Interviewer: The target is the putative DNA-binding protein YizB from Actinomycetes: MDSDRRGQWLRGVLDICVLALLSKGESYGYQLAQALDAAGVGPIQGGTLYPVLLRLQKTGLVTAQWREGNAGPARKYYRLTDDGHAALRAGGSAWLTFVQPVNDIVTKGVTR

The starting binder is an antibody Fv: VH: QITLKESGPTLVKPTQTLTLTCTFSGFDVDDDDVIISWIRQPPGKALEWLASILGNDKKRYNPSLKSRLTVTKDTSKNQVVLTMTNMDPVDTATYYCARREDEGFDYWGQGTLVTVSS VL: DIQMTQSPSSLSTSVGDRVTITCRASQDIDHNLAWYQQKPGKAPKLLIYDASFLESGVASRFSGSGSGTDFTFTISSLQPEDVATYFCQQSYRWPYTFGQGTKLEIK

A model of the two together, with the target as the first chain:
Amino acid sequence: MDSDRRGQWLRGVLDICVLALLSKGESYGYQLAQALDAAGVGPIQGGTLYPVLLRLQKTGLVTAQWREGNAGPARKYYRLTDDGHAALRAGGSAWLTFVQPVNDIVTKGVTR
Amino acid sequence: QITLKESGPTLVKPTQTLTLTCTFSGFDVDDDDVIISWIRQPPGKALEWLASILGNDKKRYNPSLKSRLTVTKDTSKNQVVLTMTNMDPVDTATYYCARREDEGFDYWGQGTLVTVSS
Amino acid sequence: DIQMTQSPSSLSTSVGDRVTITCRASQDIDHNLAWYQQKPGKAPKLLIYDASFLESGVASRFSGSGSGTDFTFTISSLQPEDVATYFCQQSYRWPYTFGQGTKLEIK
């Protein structure tokens, strides 16, 4: 896949992907990057991911809290707010509705 | 613009107590999103972490120095203060305060050299 | 405490060359490693965090890799302004510990 094309697509959907991952429970930046990579969306660089997290926090869709592990230094954990859950439902539904006809068109072109 | 600046004495006699202050600009020390740390560097040697004050006001100290260290937050002055007792010539170092917002120390003060000698 | 050992302790090479510095942790620290640049008389500057994530505003010629106990820092094409001491730091367990540093010079 052309890395420039992937970057262009990600700028439009990464917010929704992050909200969706956080809907499963709180997480921290490295863990989110790993989850995106495992799902086939990554690899995602910190320079791309952390600005998204900051924007979501500033717009009230996530909150952040430092938490220590039993043996180690603290990590910054993110969780969805009520507004974050609402944004995921609205934005996620809009995306799923939008992508289906795009996939149909592309599939016909690719499988011909 | 975020800045940190260390202040305090540059010369201390053995057995005296060192007090260093880190003054912040560009963010409020009340903000629970950050961790403030004190880190020192003896001339020509590796950096050594001393103490941290976490967003929930919890404190952590280097175990090798714990009995000598106290870190406190002064929200009214937007400052963090380090106190280190019973100074010795081996404690001669540049002392830094540093801020951790994410997974590394992304903002550092300029450092202040503290010399411990008679 | 987790000991961080860097190699080499010093390095002299030419502008345009690839530079590689390694850092070994005395125990598994997963991905919890940062790389710093320090010029004489200056505070350290964060370059890399979480082993491989480039800090904002840092040139793309800098990179990091590794996990567990063995980590690598690379400058793809050395520039004159890269003359400095470089060191790693683990954030896996208290106390935070730093490598002893690698002094980088240009021939």

Where do they meet?

Designer: The site runs from Y30 and the Q45 to Y50 stretch across to W66, E68 and the P73 to K76 segment. Target residues have no prefix, while H: and L: mark the binder's heavy and light chains, each numbered sequentially. All structures and binding outcomes here are computed, not measured.

Interviewer: Does combining H:R100S, L:F53D and L:W94R hold the target more firmly than the start?

Designer: No, far less firmly, by prediction. Originally H:R100 hydrogen-bonds to the A74 backbone, L:F53 lies against Y30, A33 and Y50, and L:W94 covers P73. The mutant has no reliable modelled placement, so I can only infer that swapping aromatic rings for charges may be costly.

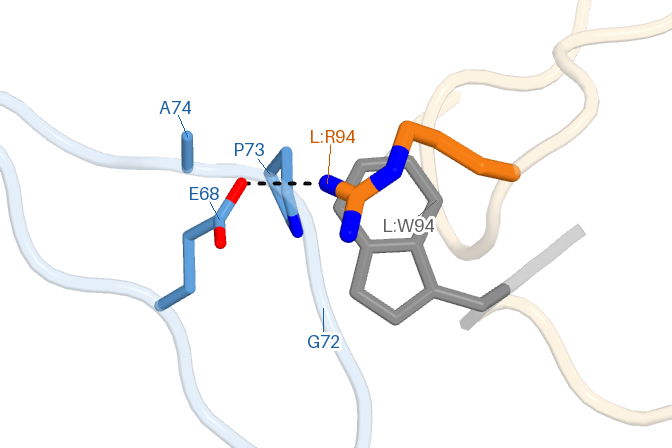
L:W94R is shown near E68, P73 and A74, with the old side chain gray, the new one orange and target residues blue. Only one of the repeated predictions is pictured each time, with dashes for its possible hydrogen bonds; some don't hold up in repeat predictions, and the text doesn't count them.

Interviewer: True or false: L:N32M with L:Y49L outperforms the start.

Designer: False, they are predicted to tie, so the start remains the current lead. Methionine trades a hydrogen bond to R75 for packing, and leucine still meets Y50. L:D50 loses its R75 salt bridge but hydrogen-bonds to Y50, while L:L54 gains a backbone bond with G47. These changes may cancel.

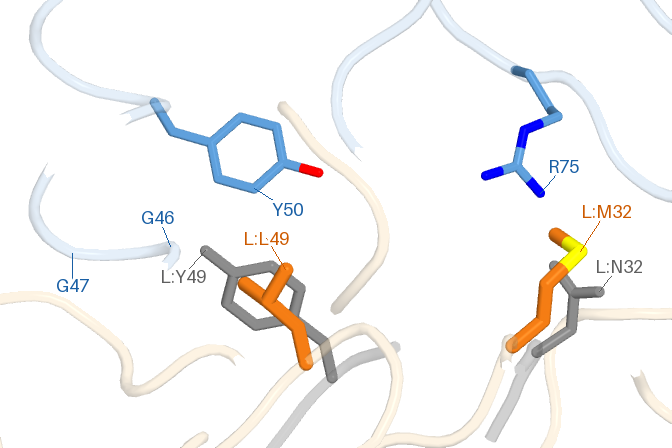
L:Y49L and L:N32M are shown with G47, Y50 and R75.

Interviewer: Would L:Y49W with L:Y96F bind better or worse?

Designer: Worse, in the prediction. The original tyrosines rest against Y50 and P73 respectively. One mutation enlarges a framework ring and the other removes a hydroxyl in CDR-L3, but without a trustworthy structure I cannot say which matters.

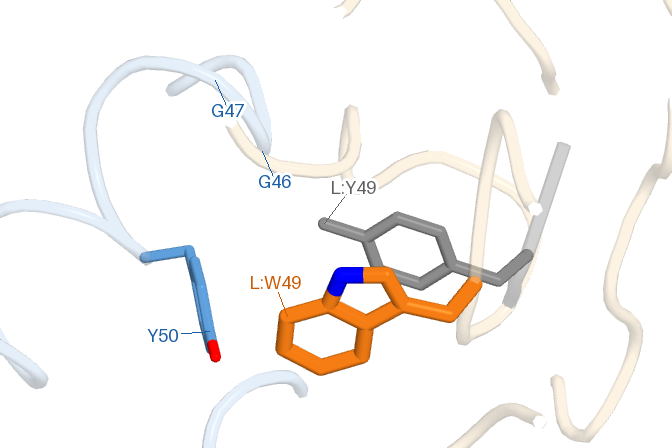
L:Y49W is shown with G46, G47 and Y50.

Interviewer: How does affinity change with H:R100F and H:E103Y, both in CDR-H3?

Designer: Predicted affinity holds steady, and neither is kept. H:F100 gives up the bond to A74 and only grazes W66. Possibly in compensation, H:Y103 settles against Y50, which the glutamate hardly reaches, and H:D102 gains a hydrogen bond to the K76 backbone.

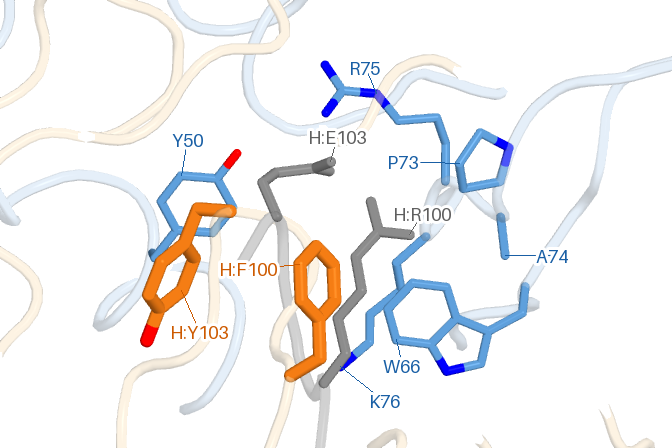
H:R100F and H:E103Y are shown with Y50, W66, A74 and K76.

Interviewer: Do L:H31M and L:N32D give a firmer hold?

Designer: No, a much weaker one is predicted. Both original CDR-L1 residues hydrogen-bond to R75, and L:H31 also leans on Y30. Disrupting that polar arrangement is a plausible cause, though this design yields no dependable pose to inspect.

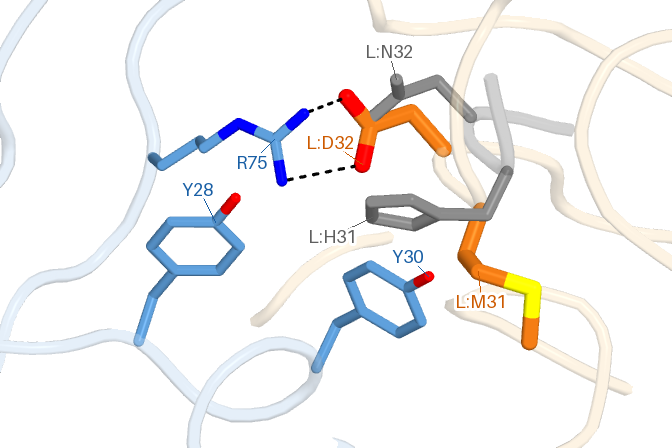
L:H31M and L:N32D are shown with Y28, Y30 and R75.

Interviewer: True or false: H:I35M with H:L54F beats the current lead.

Designer: True, it is predicted to bind better and becomes the current lead. H:M35 maintains CDR-H1 contact with W66. In CDR-H2, where leucine meets E68, phenylalanine reaches W66 and A74, perhaps enclosing the tryptophan more fully. H:D33 gains contact with A64, H:D102 bonds to the K76 backbone, and H:E103 replaces H:D102 against Y50, while H:R100 loses its A74 bond. Neither mutation can take sole credit.

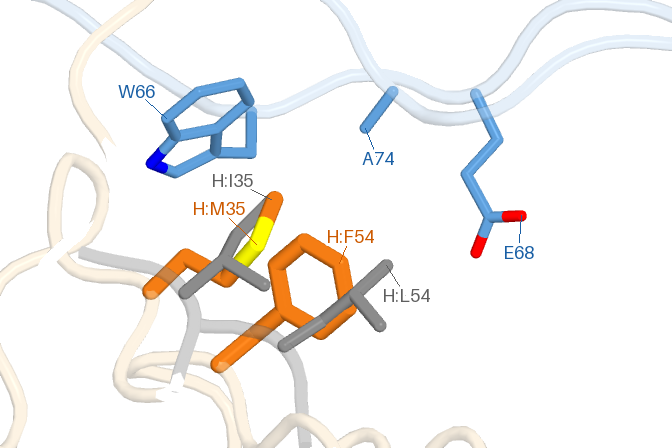
H:L54F and H:I35M are shown with W66, E68 and A74.

Interviewer: Is adding H:V29A and H:E103Q better or worse?

Designer: Better for predicted binding, so both carry forward. Heavy position 29 makes no lasting target contact either way, and glutamine lies against Y50 as glutamate does. Neighbouring H:D102, however, now both touches Y50 and hydrogen-bonds to it. Removing an adjacent negative charge may help it settle, although H:V29A could act indirectly.

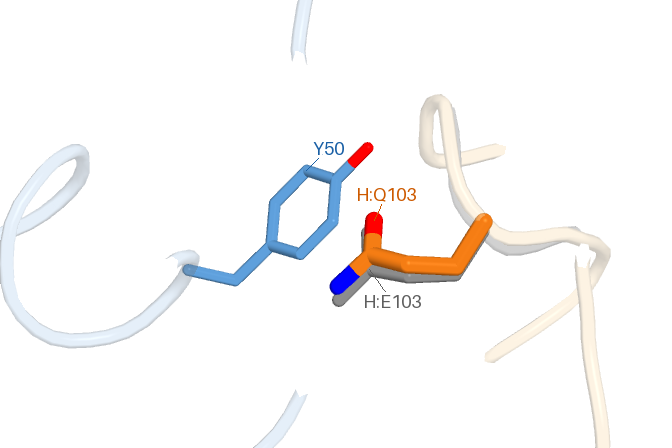
H:E103Q is shown with Y50.

Interviewer: What happens to affinity with H:E101M and L:L54I?

Designer: Predicted affinity falls. In the current lead, H:E101 forms a salt bridge with K76, and L:L54 shares a backbone hydrogen bond with G47. Both give way to glancing contacts. Methionine cannot pair with a charge, and isoleucine's branching near the backbone may shift CDR-L2.

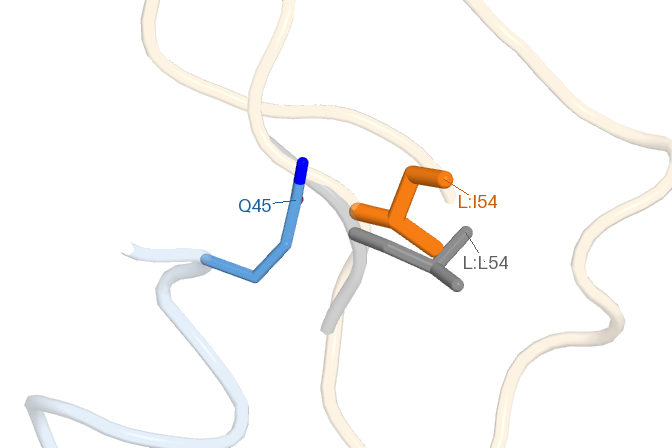
L:L54I is shown with Q45.

Interviewer: I'm curious whether H:D32R with L:W94Y binds more firmly.

Designer: No, about as firmly in the model, so the lead stands. H:R32 preserves the Q65 contact and backbone bond with W66 despite reversing the charge. L:Y94, like tryptophan, hydrogen-bonds to E68 and covers P73. It adds E68 packing and a bond to the A74 backbone, and H:D102 moves against R75, but these extras bring no evident benefit.

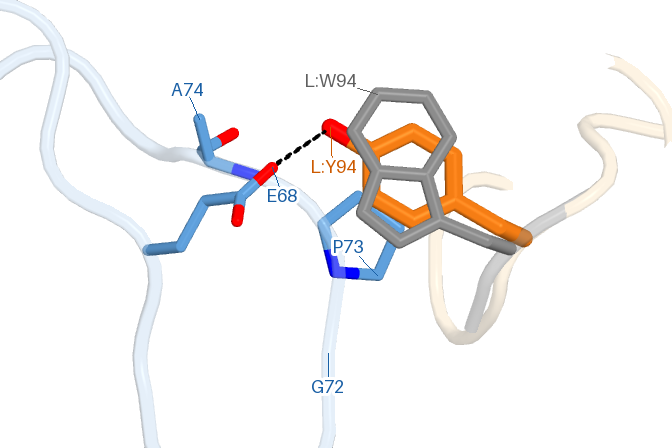
L:W94Y is shown with E68, P73 and A74.

Interviewer: True or false: H:D32Y, L:Y92L and L:R93F together outperform the current lead.

Designer: False, they are expected to underperform. H:Y32 keeps the same contacts with Q65 and W66. The two CDR-L3 positions only skim the loop around G72 and P73 before and after, and L:W94 gains contact with G72. The contacts don't explain the decline.

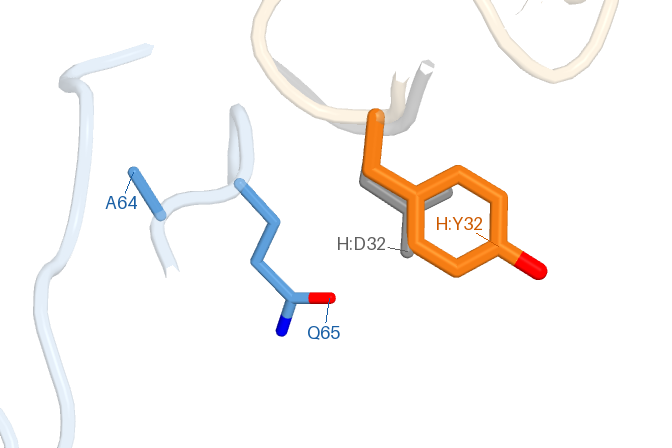
H:D32Y is shown with A64 and Q65.

Interviewer: Would H:D106Q, L:S52D and L:L54Y bind better or worse?

Designer: Better, as computed, and this design becomes the current lead. L:D52 makes a backbone hydrogen bond to Q45, where serine has no stable contact. L:Y54 retains the G47 bond, rests against Q45 and adds its own backbone bond to it. CDR-L2 thus seems to secure another edge of the site. Heavy position 106 stays off the interface, though an indirect contribution remains possible.

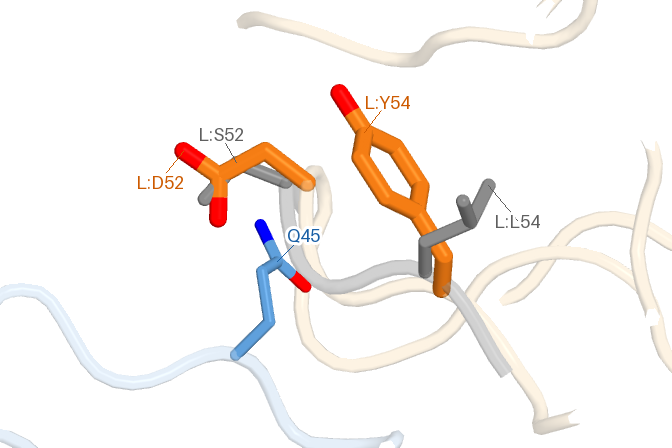
L:L54Y and L:S52D are shown with Q45.

Interviewer: Describe the effect of H:D32T with L:N32L.

Designer: Predicted affinity stays about level, and neither is adopted. Threonine keeps the existing contacts and adds a hydrogen bond to the A64 backbone. Leucine cannot make asparagine's bond to R75, and H:D102 loses its packing against Y50, so gain and losses may balance.

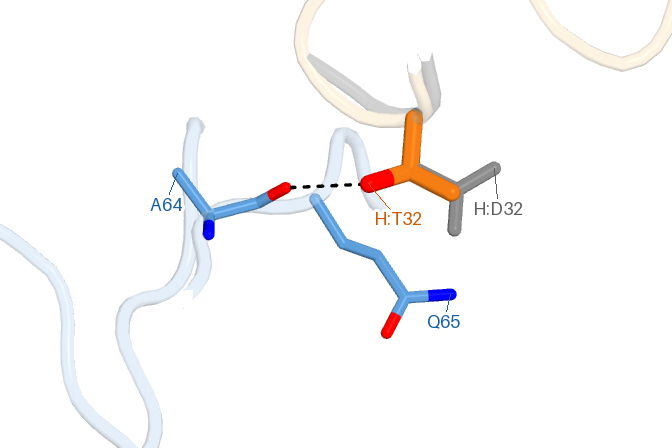
H:D32T is shown with A64 and Q65.

Interviewer: Do H:D32G and L:Y96R tighten the hold?

Designer: No, the modelled hold is about the same, and the lead is unchanged. Glycine loses Q65 but keeps the W66 bond, which needs only backbone. L:R96 merely brushes P73, which tyrosine covers, and H:D102 loses its Y50 packing. Other residues may compensate, as L:N32 and L:Y92 close in on P73 and L:R93 bonds to the A71 backbone.

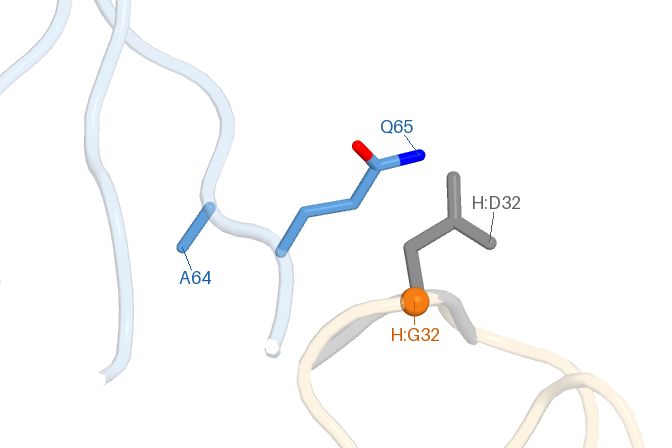
H:D32G is shown with A64 and Q65.

Interviewer: True or false: H:D102E, H:Q103E and L:Y54L improve on the current lead.

Designer: False, predicted binding is weaker. The longer H:E102 keeps the R75 salt bridge but loses hydrogen bonds to Y50 and the K76 backbone, suggesting that reach matters as well as charge. H:E103 still meets Y50. L:L54 loses the bonds to Q45 and G47, and L:D52 also releases Q45. Two mutations undo earlier ones, so the blame cannot be assigned to H:D102E alone.

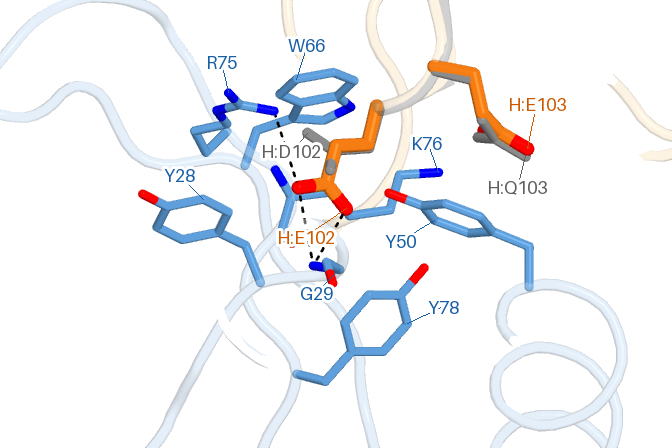
H:D102E and H:Q103E are shown with Y50, R75 and K76.

Interviewer: Does L:H31V with L:N32I bind better or worse?

Designer: Worse, the model says. Valine still touches Y30, but neither nonpolar side chain can hydrogen-bond to R75. The CDR-L2 bonds to Q45 and the H:F54 contact with E68 also disappear, although H:D102 gains a bond to the G29 backbone. Since other designs tolerate methionine or leucine at light position 32, I suspect losing the histidine, or both R75 partners together.

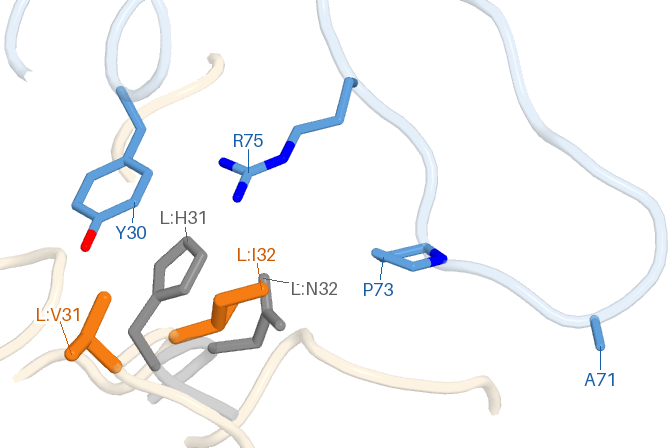
L:H31V and L:N32I are shown with Y30, P73 and R75.

Interviewer: Which design is best overall?

Designer: The one carrying H:V29A, H:I35M, H:L54F, H:E103Q, H:D106Q, L:S52D and L:L54Y. It is predicted to bind far better than the start, with a confidently modelled interface.

Its sequence is: VH: QITLKESGPTLVKPTQTLTLTCTFSGFDADDDDVMISWIRQPPGKALEWLASIFGNDKKRYNPSLKSRLTVTKDTSKNQVVLTMTNMDPVDTATYYCARREDQGFQYWGQGTLVTVSS VL: DIQMTQSPSSLSTSVGDRVTITCRASQDIDHNLAWYQQKPGKAPKLLIYDADFYESGVASRFSGSGSGTDFTFTISSLQPEDVATYFCQQSYRWPYTFGQGTKLEIK

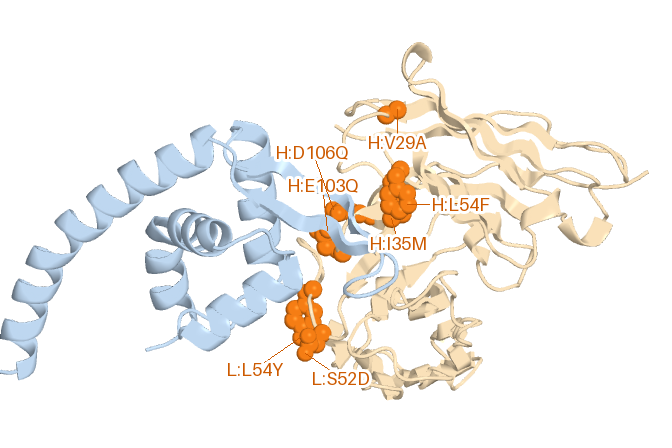
The whole final complex is shown with the target pale blue, the binder pale orange and side chains that differ from the start as orange spheres.

Interviewer: What does this target want from a binder?

Designer: The predictions favor acidic and polar partners around R75 and K76. H:E101 pairs with K76, the short H:D102 and L:D50 pair with R75, and L:H31 adds a hydrogen bond there. The acidic E68 faces H:K58 and H:R60, and H:D33 bonds to Q57, though these three binder positions go untested.

They also favor hydrophobic H:M35 and H:F54 around W66, aromatic L:F53 against Y30, a ring at light position 94 over P73, and neutral H:Q103 beside Y50. L:D52 and L:Y54 supply backbone bonds to Q45. Heavy position 32 accepts varied side chains, probably because its W66 bond uses the backbone.

They argue against making light positions 31 and 32 both nonpolar, removing the charge of H:E101, lengthening H:D102, or putting charges in place of L:F53 and L:W94. Each of these lessons is inferred from combined mutations, and added contacts alone do not guarantee better predicted binding.